Designing a minibinder against ribonuclease P and MRP subunit p25

The target was p25 from jawed vertebrates, a protein subunit of the RNA-processing enzymes RNase P and MRP. Its site was mostly helical, with adjoining strands and loops.

Target sequence: MENFRKVKTSEEESPLPFSGLPPNVVEMKVKEGSKIRNLMGFAMGRMALGETRQIVFSGCGRAVTKTITCVEIMKRKLGGLHQLTKVRYKTLKEVWEDKDPRQEGHVEHLTVHKNVPSICILLSKDPLDPNQMGYQPPEPPETLRTLRRSRRTWGPRWAMDMDNVFLLTHTVLRNLKP

Starting binder: EEMSDKEVIKEIKKMVKPIMKEVKEKYGYDDPKAEQEVLDSLIRLFYQQKKEEIPLSFILEIIKQYLLILIALILNQ

All structures were modeled, and every effect on binding is a prediction, not a measurement. The 77-residue binder met the site mainly through its third helix, which held the edited positions from 58 onward. Each candidate was made from, and compared with, the parent, the best design up to then.

The first candidate was Glu52Ala + Leu73Gln + Asn76Gln. Leu73 had packed against target Val87, Tyr89 and Pro117, while the other two only grazed the target. It was predicted to bind far worse and could not be placed reliably. A polar amide probably suited that hydrophobic patch poorly.

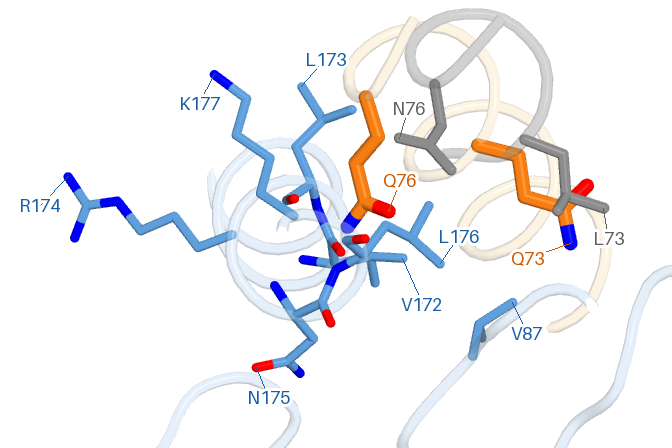
Leu73Gln + Asn76Gln overlaid on the parent's pose near target Val87 and Leu176, with old side chains gray, new ones orange and target residues blue. In every panel, a dashed line is a polar contact in that particular model; the text follows the consensus of the predictions, so the two can differ.

Glu1Trp + Leu73Gln changed the same leucine and a terminal residue that brushed target Trp154. The calculation disfavored it, again leaving the pose uncertain. The shared Leu73Gln was the likely cause, though it was never tested alone.

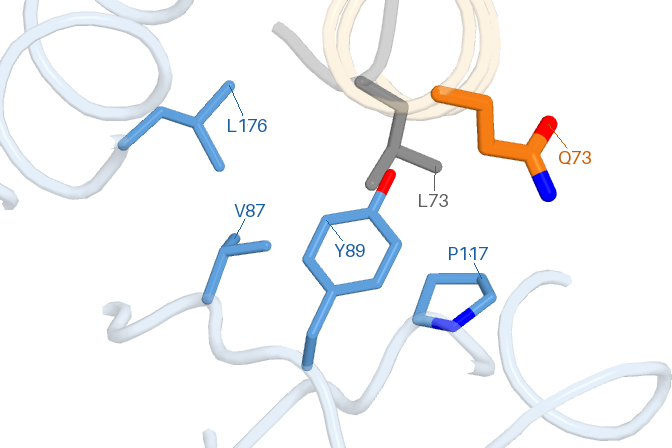
Leu73Gln beside target Val87, Tyr89 and Pro117.

In Tyr66Lys + Leu68Ala + Leu75Ile, the tyrosine had covered target Val64, Thr65 and Ile68, and the leucines had met target Leu168 and Leu173, respectively. This was a much poorer predicted binder, with no dependable pose. Adding charge beside nonpolar groups while trimming a leucine may have undermined packing.

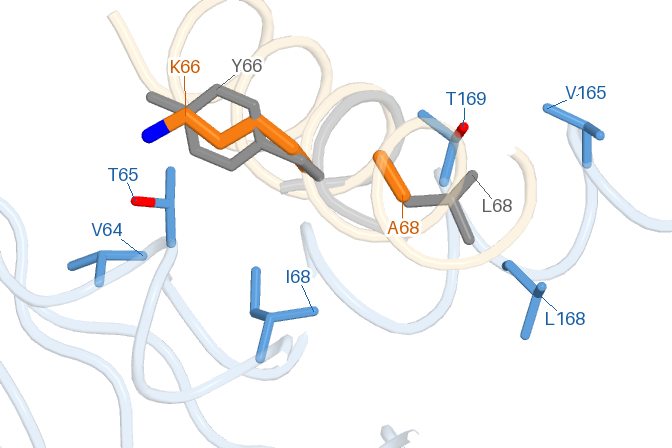
Tyr66Lys + Leu68Ala overlaid on the parent's pose near target Thr65, Ile68 and Leu168.

Phe58Leu + Ala72Gln replaced a ring lying against target Ile73 and Arg76 and an alanine touching target Leu176. The pair was expected to enhance affinity greatly and became the parent. Leu58 kept both contacts and added target Glu72, while Gln72 reached target Val87 and Val172. Either could have improved the fit.

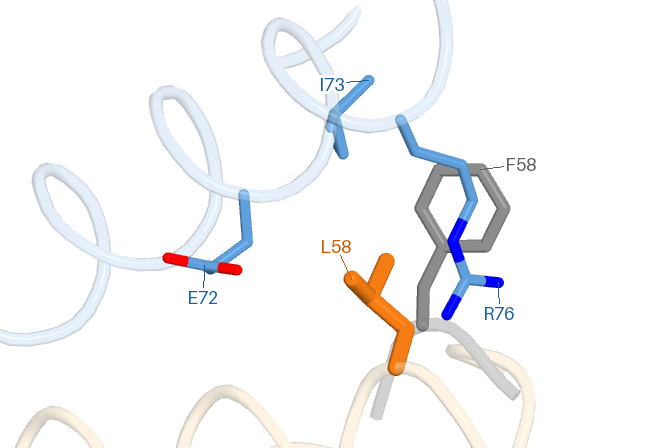
Phe58Leu beside target Glu72, Ile73 and Arg76.

Met20Phe + Leu58Phe altered a methionine with no lasting target contact and restored the ring beside target Glu72, Ile73 and Arg76. It was computed to be strongly unfavorable, and its placement was uncertain. Leucine may have fitted better, but the start had docked with Phe58, so Phe20 was also suspect.

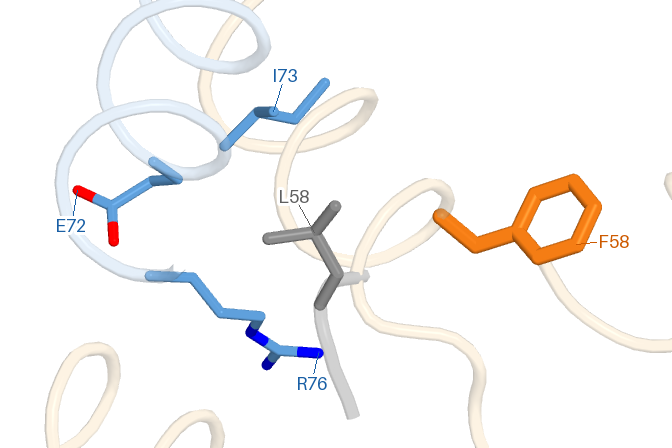
Leu58Phe overlaid on the parent's pose near target Glu72, Ile73 and Arg76.

Next came Glu22Ile + Tyr27Lys + Lys64Ile. Glu22 had contacted target Phe166 and hydrogen-bonded to His170, Tyr27 had met target Leu173, and Lys64 target Val165. Predicted binding was essentially unchanged, and the parent stayed. Ile22 kept Phe166, Lys27 lost contact and Ile64 made only glancing ones, suggesting that the lost interactions were dispensable here.

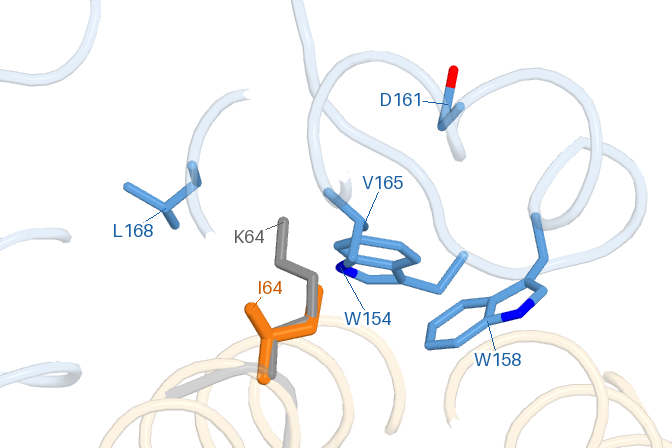
Lys64Ile near target Asp161, Val165 and Leu168.

Leu60Ile + Glu61Leu changed a leucine resting on target Trp154 and Trp158 and a glutamate close to the like charges of target Glu72 and Glu139. The candidate was predicted to bind much worse. Ile60 retained both tryptophans, but Leu61 scarcely reached the target and binder Leu58 lost target Arg76. A nonpolar residue may have been ill-suited to these charged surroundings, despite removing a repulsion.

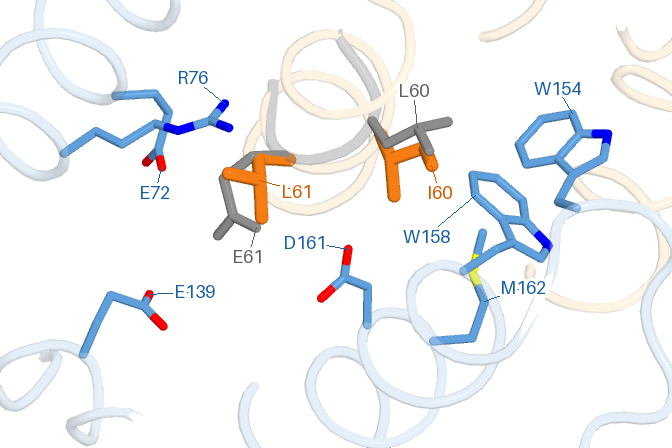
Leu60Ile + Glu61Leu near target Glu72, Arg76, Trp154 and Trp158.

For Tyr66Gln + Ile69Val + Asn76Met, the old contacts were Tyr66 with target Val64, Thr65 and Ile68, Ile69 with target Ile68, Val87 and Ile119, and Asn76 faintly with Val87. The calculation favored this candidate, making it the parent. Gln66 hydrogen-bonded to Thr65, Val69 kept Val87, and Met76 lay across target Val87, Arg88 and Tyr89. The new bond and broader strand coverage plausibly outweighed the lost packing.

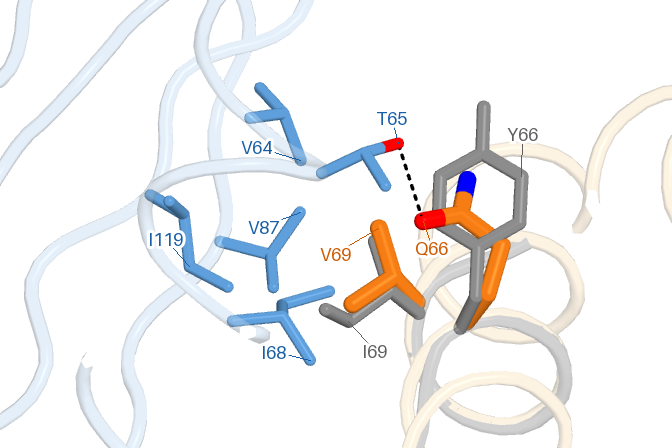
Tyr66Gln + Ile69Val near target Thr65, Ile68, Val87 and Ile119.

Ile62Gln + Gln72Asp replaced residues touching target Ile68, Thr69 and Glu72, and target Val87 and Val172, respectively. Affinity was expected to fall sharply, and no trustworthy pose emerged. Losing a hydrophobic side chain and placing a carboxylate beside valines could both have been costly.

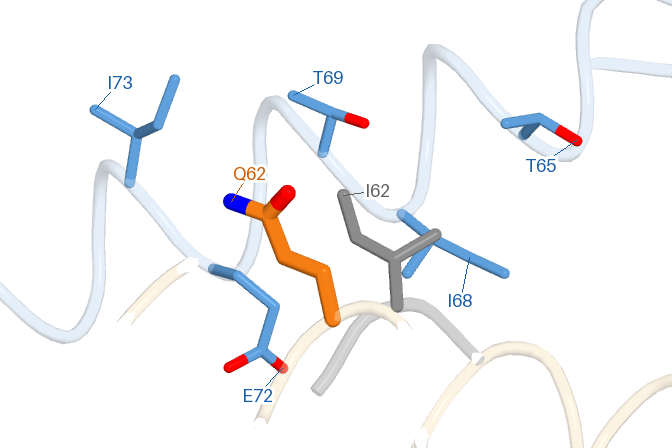
Ile62Gln beside target Ile68, Thr69 and Glu72.

In Met3Leu + Gln65Arg, Met3 had no steady partner, whereas Gln65 had packed against target Ile68 and Glu72 and hydrogen-bonded to Gln136. The result was a far poorer predicted binder. Arg65 formed salt bridges with target Glu72 and Glu139 but gave up Ile68 and Gln136, and binder Ser57 lost its bond to target Arg76. Charge pairing apparently could not replace the glutamine's fit.

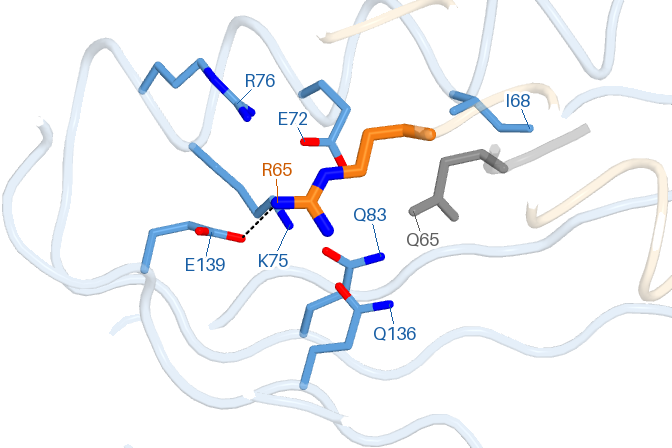
Gln65Arg near target Glu72, Gln136 and Glu139.

Met3Ile + Tyr27Asp changed that methionine and a tyrosine that both touched target Leu173 and hydrogen-bonded to its backbone. It was computed to be unfavorable. Neither new residue held a contact, and the binder shifted, pulling Leu58 off target Ile73 and Arg76. Since Lys27 had been tolerated earlier, losing the ring was probably not the whole explanation.

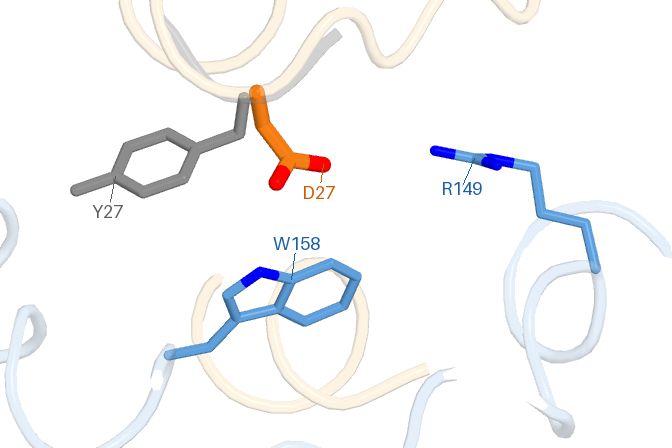
Tyr27Asp near target Arg149 and Trp158, with the parent overlaid on the new pose.

Glu22Arg + Gln66Glu + Leu75Glu altered hydrogen-bond partners of target His170 and Thr65, plus a leucine against target Leu173 and Leu176. Predicted binding was worse. In a different pose, Glu66 still bonded to Thr65, but Arg22 and Glu75 had no steady partners. Charging a hydrophobic contact at 75 was a plausible cause.

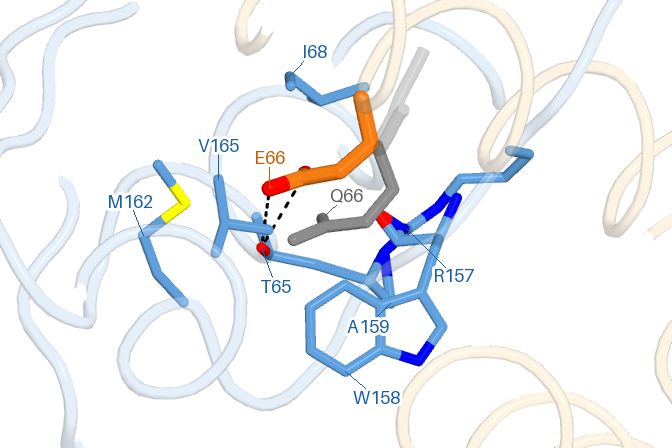
Gln66Glu near target Thr65 and Ile68, with the parent overlaid on the new pose.

Glu22Ala + Val69Trp replaced the partner of target His170 and a valine on target Val87. The edits were expected to reduce affinity. Trp69 reached target Val64, Val87, Pro117 and Ile119 and bonded to the Ser118 backbone, but the binder's first helix lost contacts with target Trp158 and Phe166. The bulky ring may have levered the binder aside.

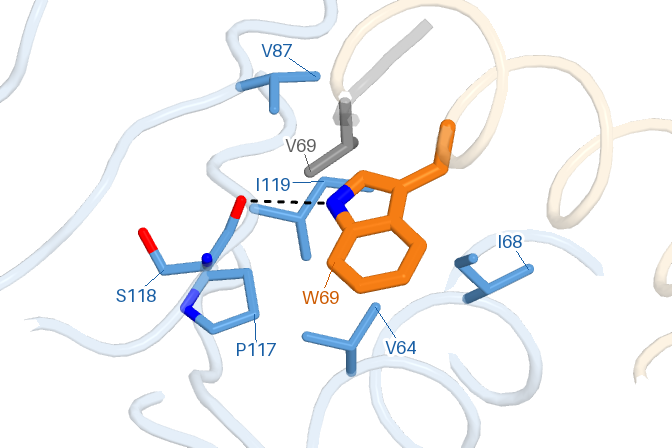
Val69Trp among target Val64, Val87, Pro117, Ser118 and Ile119.

Leu58Asp + Leu73Pro changed the leucines against target Glu72, Ile73 and Arg76 and against target Val87, Tyr89 and Pro117. The calculation strongly disfavored it and gave no reliable placement. Aspartate probably repelled Glu72, and proline may have distorted the helix.

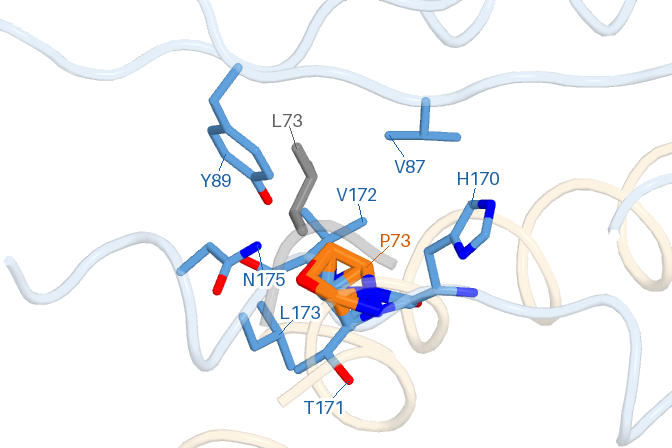
Leu73Pro near target Val87, Tyr89 and Val172.

Leu45Asn + Glu61Lys replaced a leucine on target Thr65 and the glutamate near target Glu72, Glu139 and Asp161. It was predicted to bind better and became the parent. Asn45 hydrogen-bonded to Thr65, Lys61 formed salt bridges with Glu72 and Glu139, and binder Glu52 paired with target Arg37. Turning repulsion into attraction likely helped, despite nearby target Lys75, though neither edit was isolated.

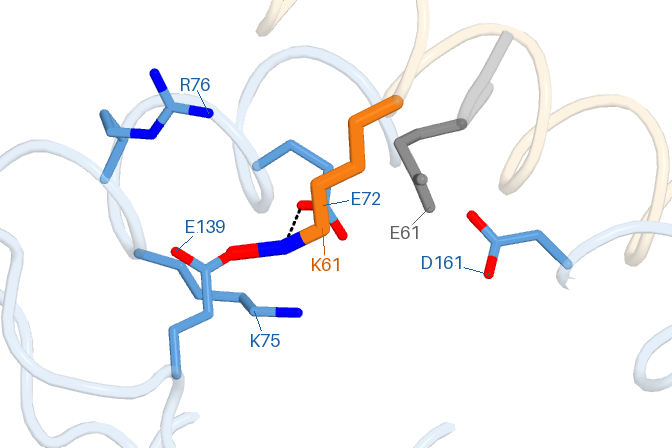
Glu61Lys among target Glu72, Lys75, Glu139 and Asp161.

That candidate was the best overall, a far better predicted binder than the start, with a confidently modeled interface. It carried Leu45Asn + Phe58Leu + Glu61Lys + Tyr66Gln + Ile69Val + Ala72Gln + Asn76Met.

Final binder: EEMSDKEVIKEIKKMVKPIMKEVKEKYGYDDPKAEQEVLDSLIRNFYQQKKEEIPLSLILKIIKQQLLVLIQLILMQ

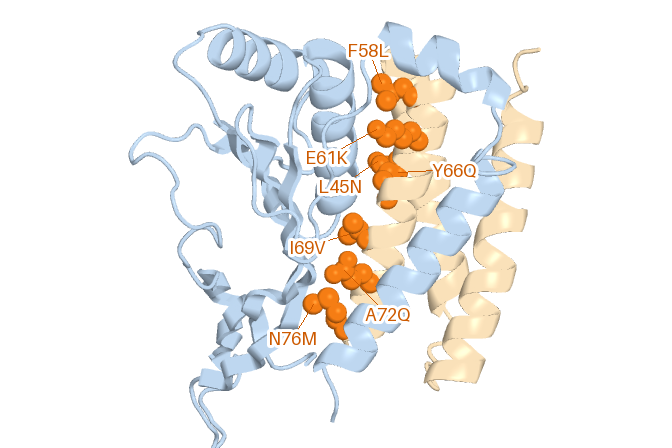
The final complex, with the target pale blue, the binder pale orange and changed side chains as orange spheres.

With the caveat that edits always came in groups, the predictions favored moderately sized hydrophobic residues along the binder's third helix: Leu58 and Ile62 against the target helix bearing Thr69 and Ile73, Val69, Leu73 and Met76 over the target strands around Val87, and Leu75 on target Leu173. They favored neutral amides at binder positions 45 and 66 facing target Thr65, at 65 facing target Gln136 and at 72 beside Val87, with lysine at 61 between target Glu72 and Glu139. They argued against acids at binder positions 58, 72 and 75, glutamine at 62, glutamine or proline at 73, tryptophan at 69 and arginine at 65, even where these added contacts.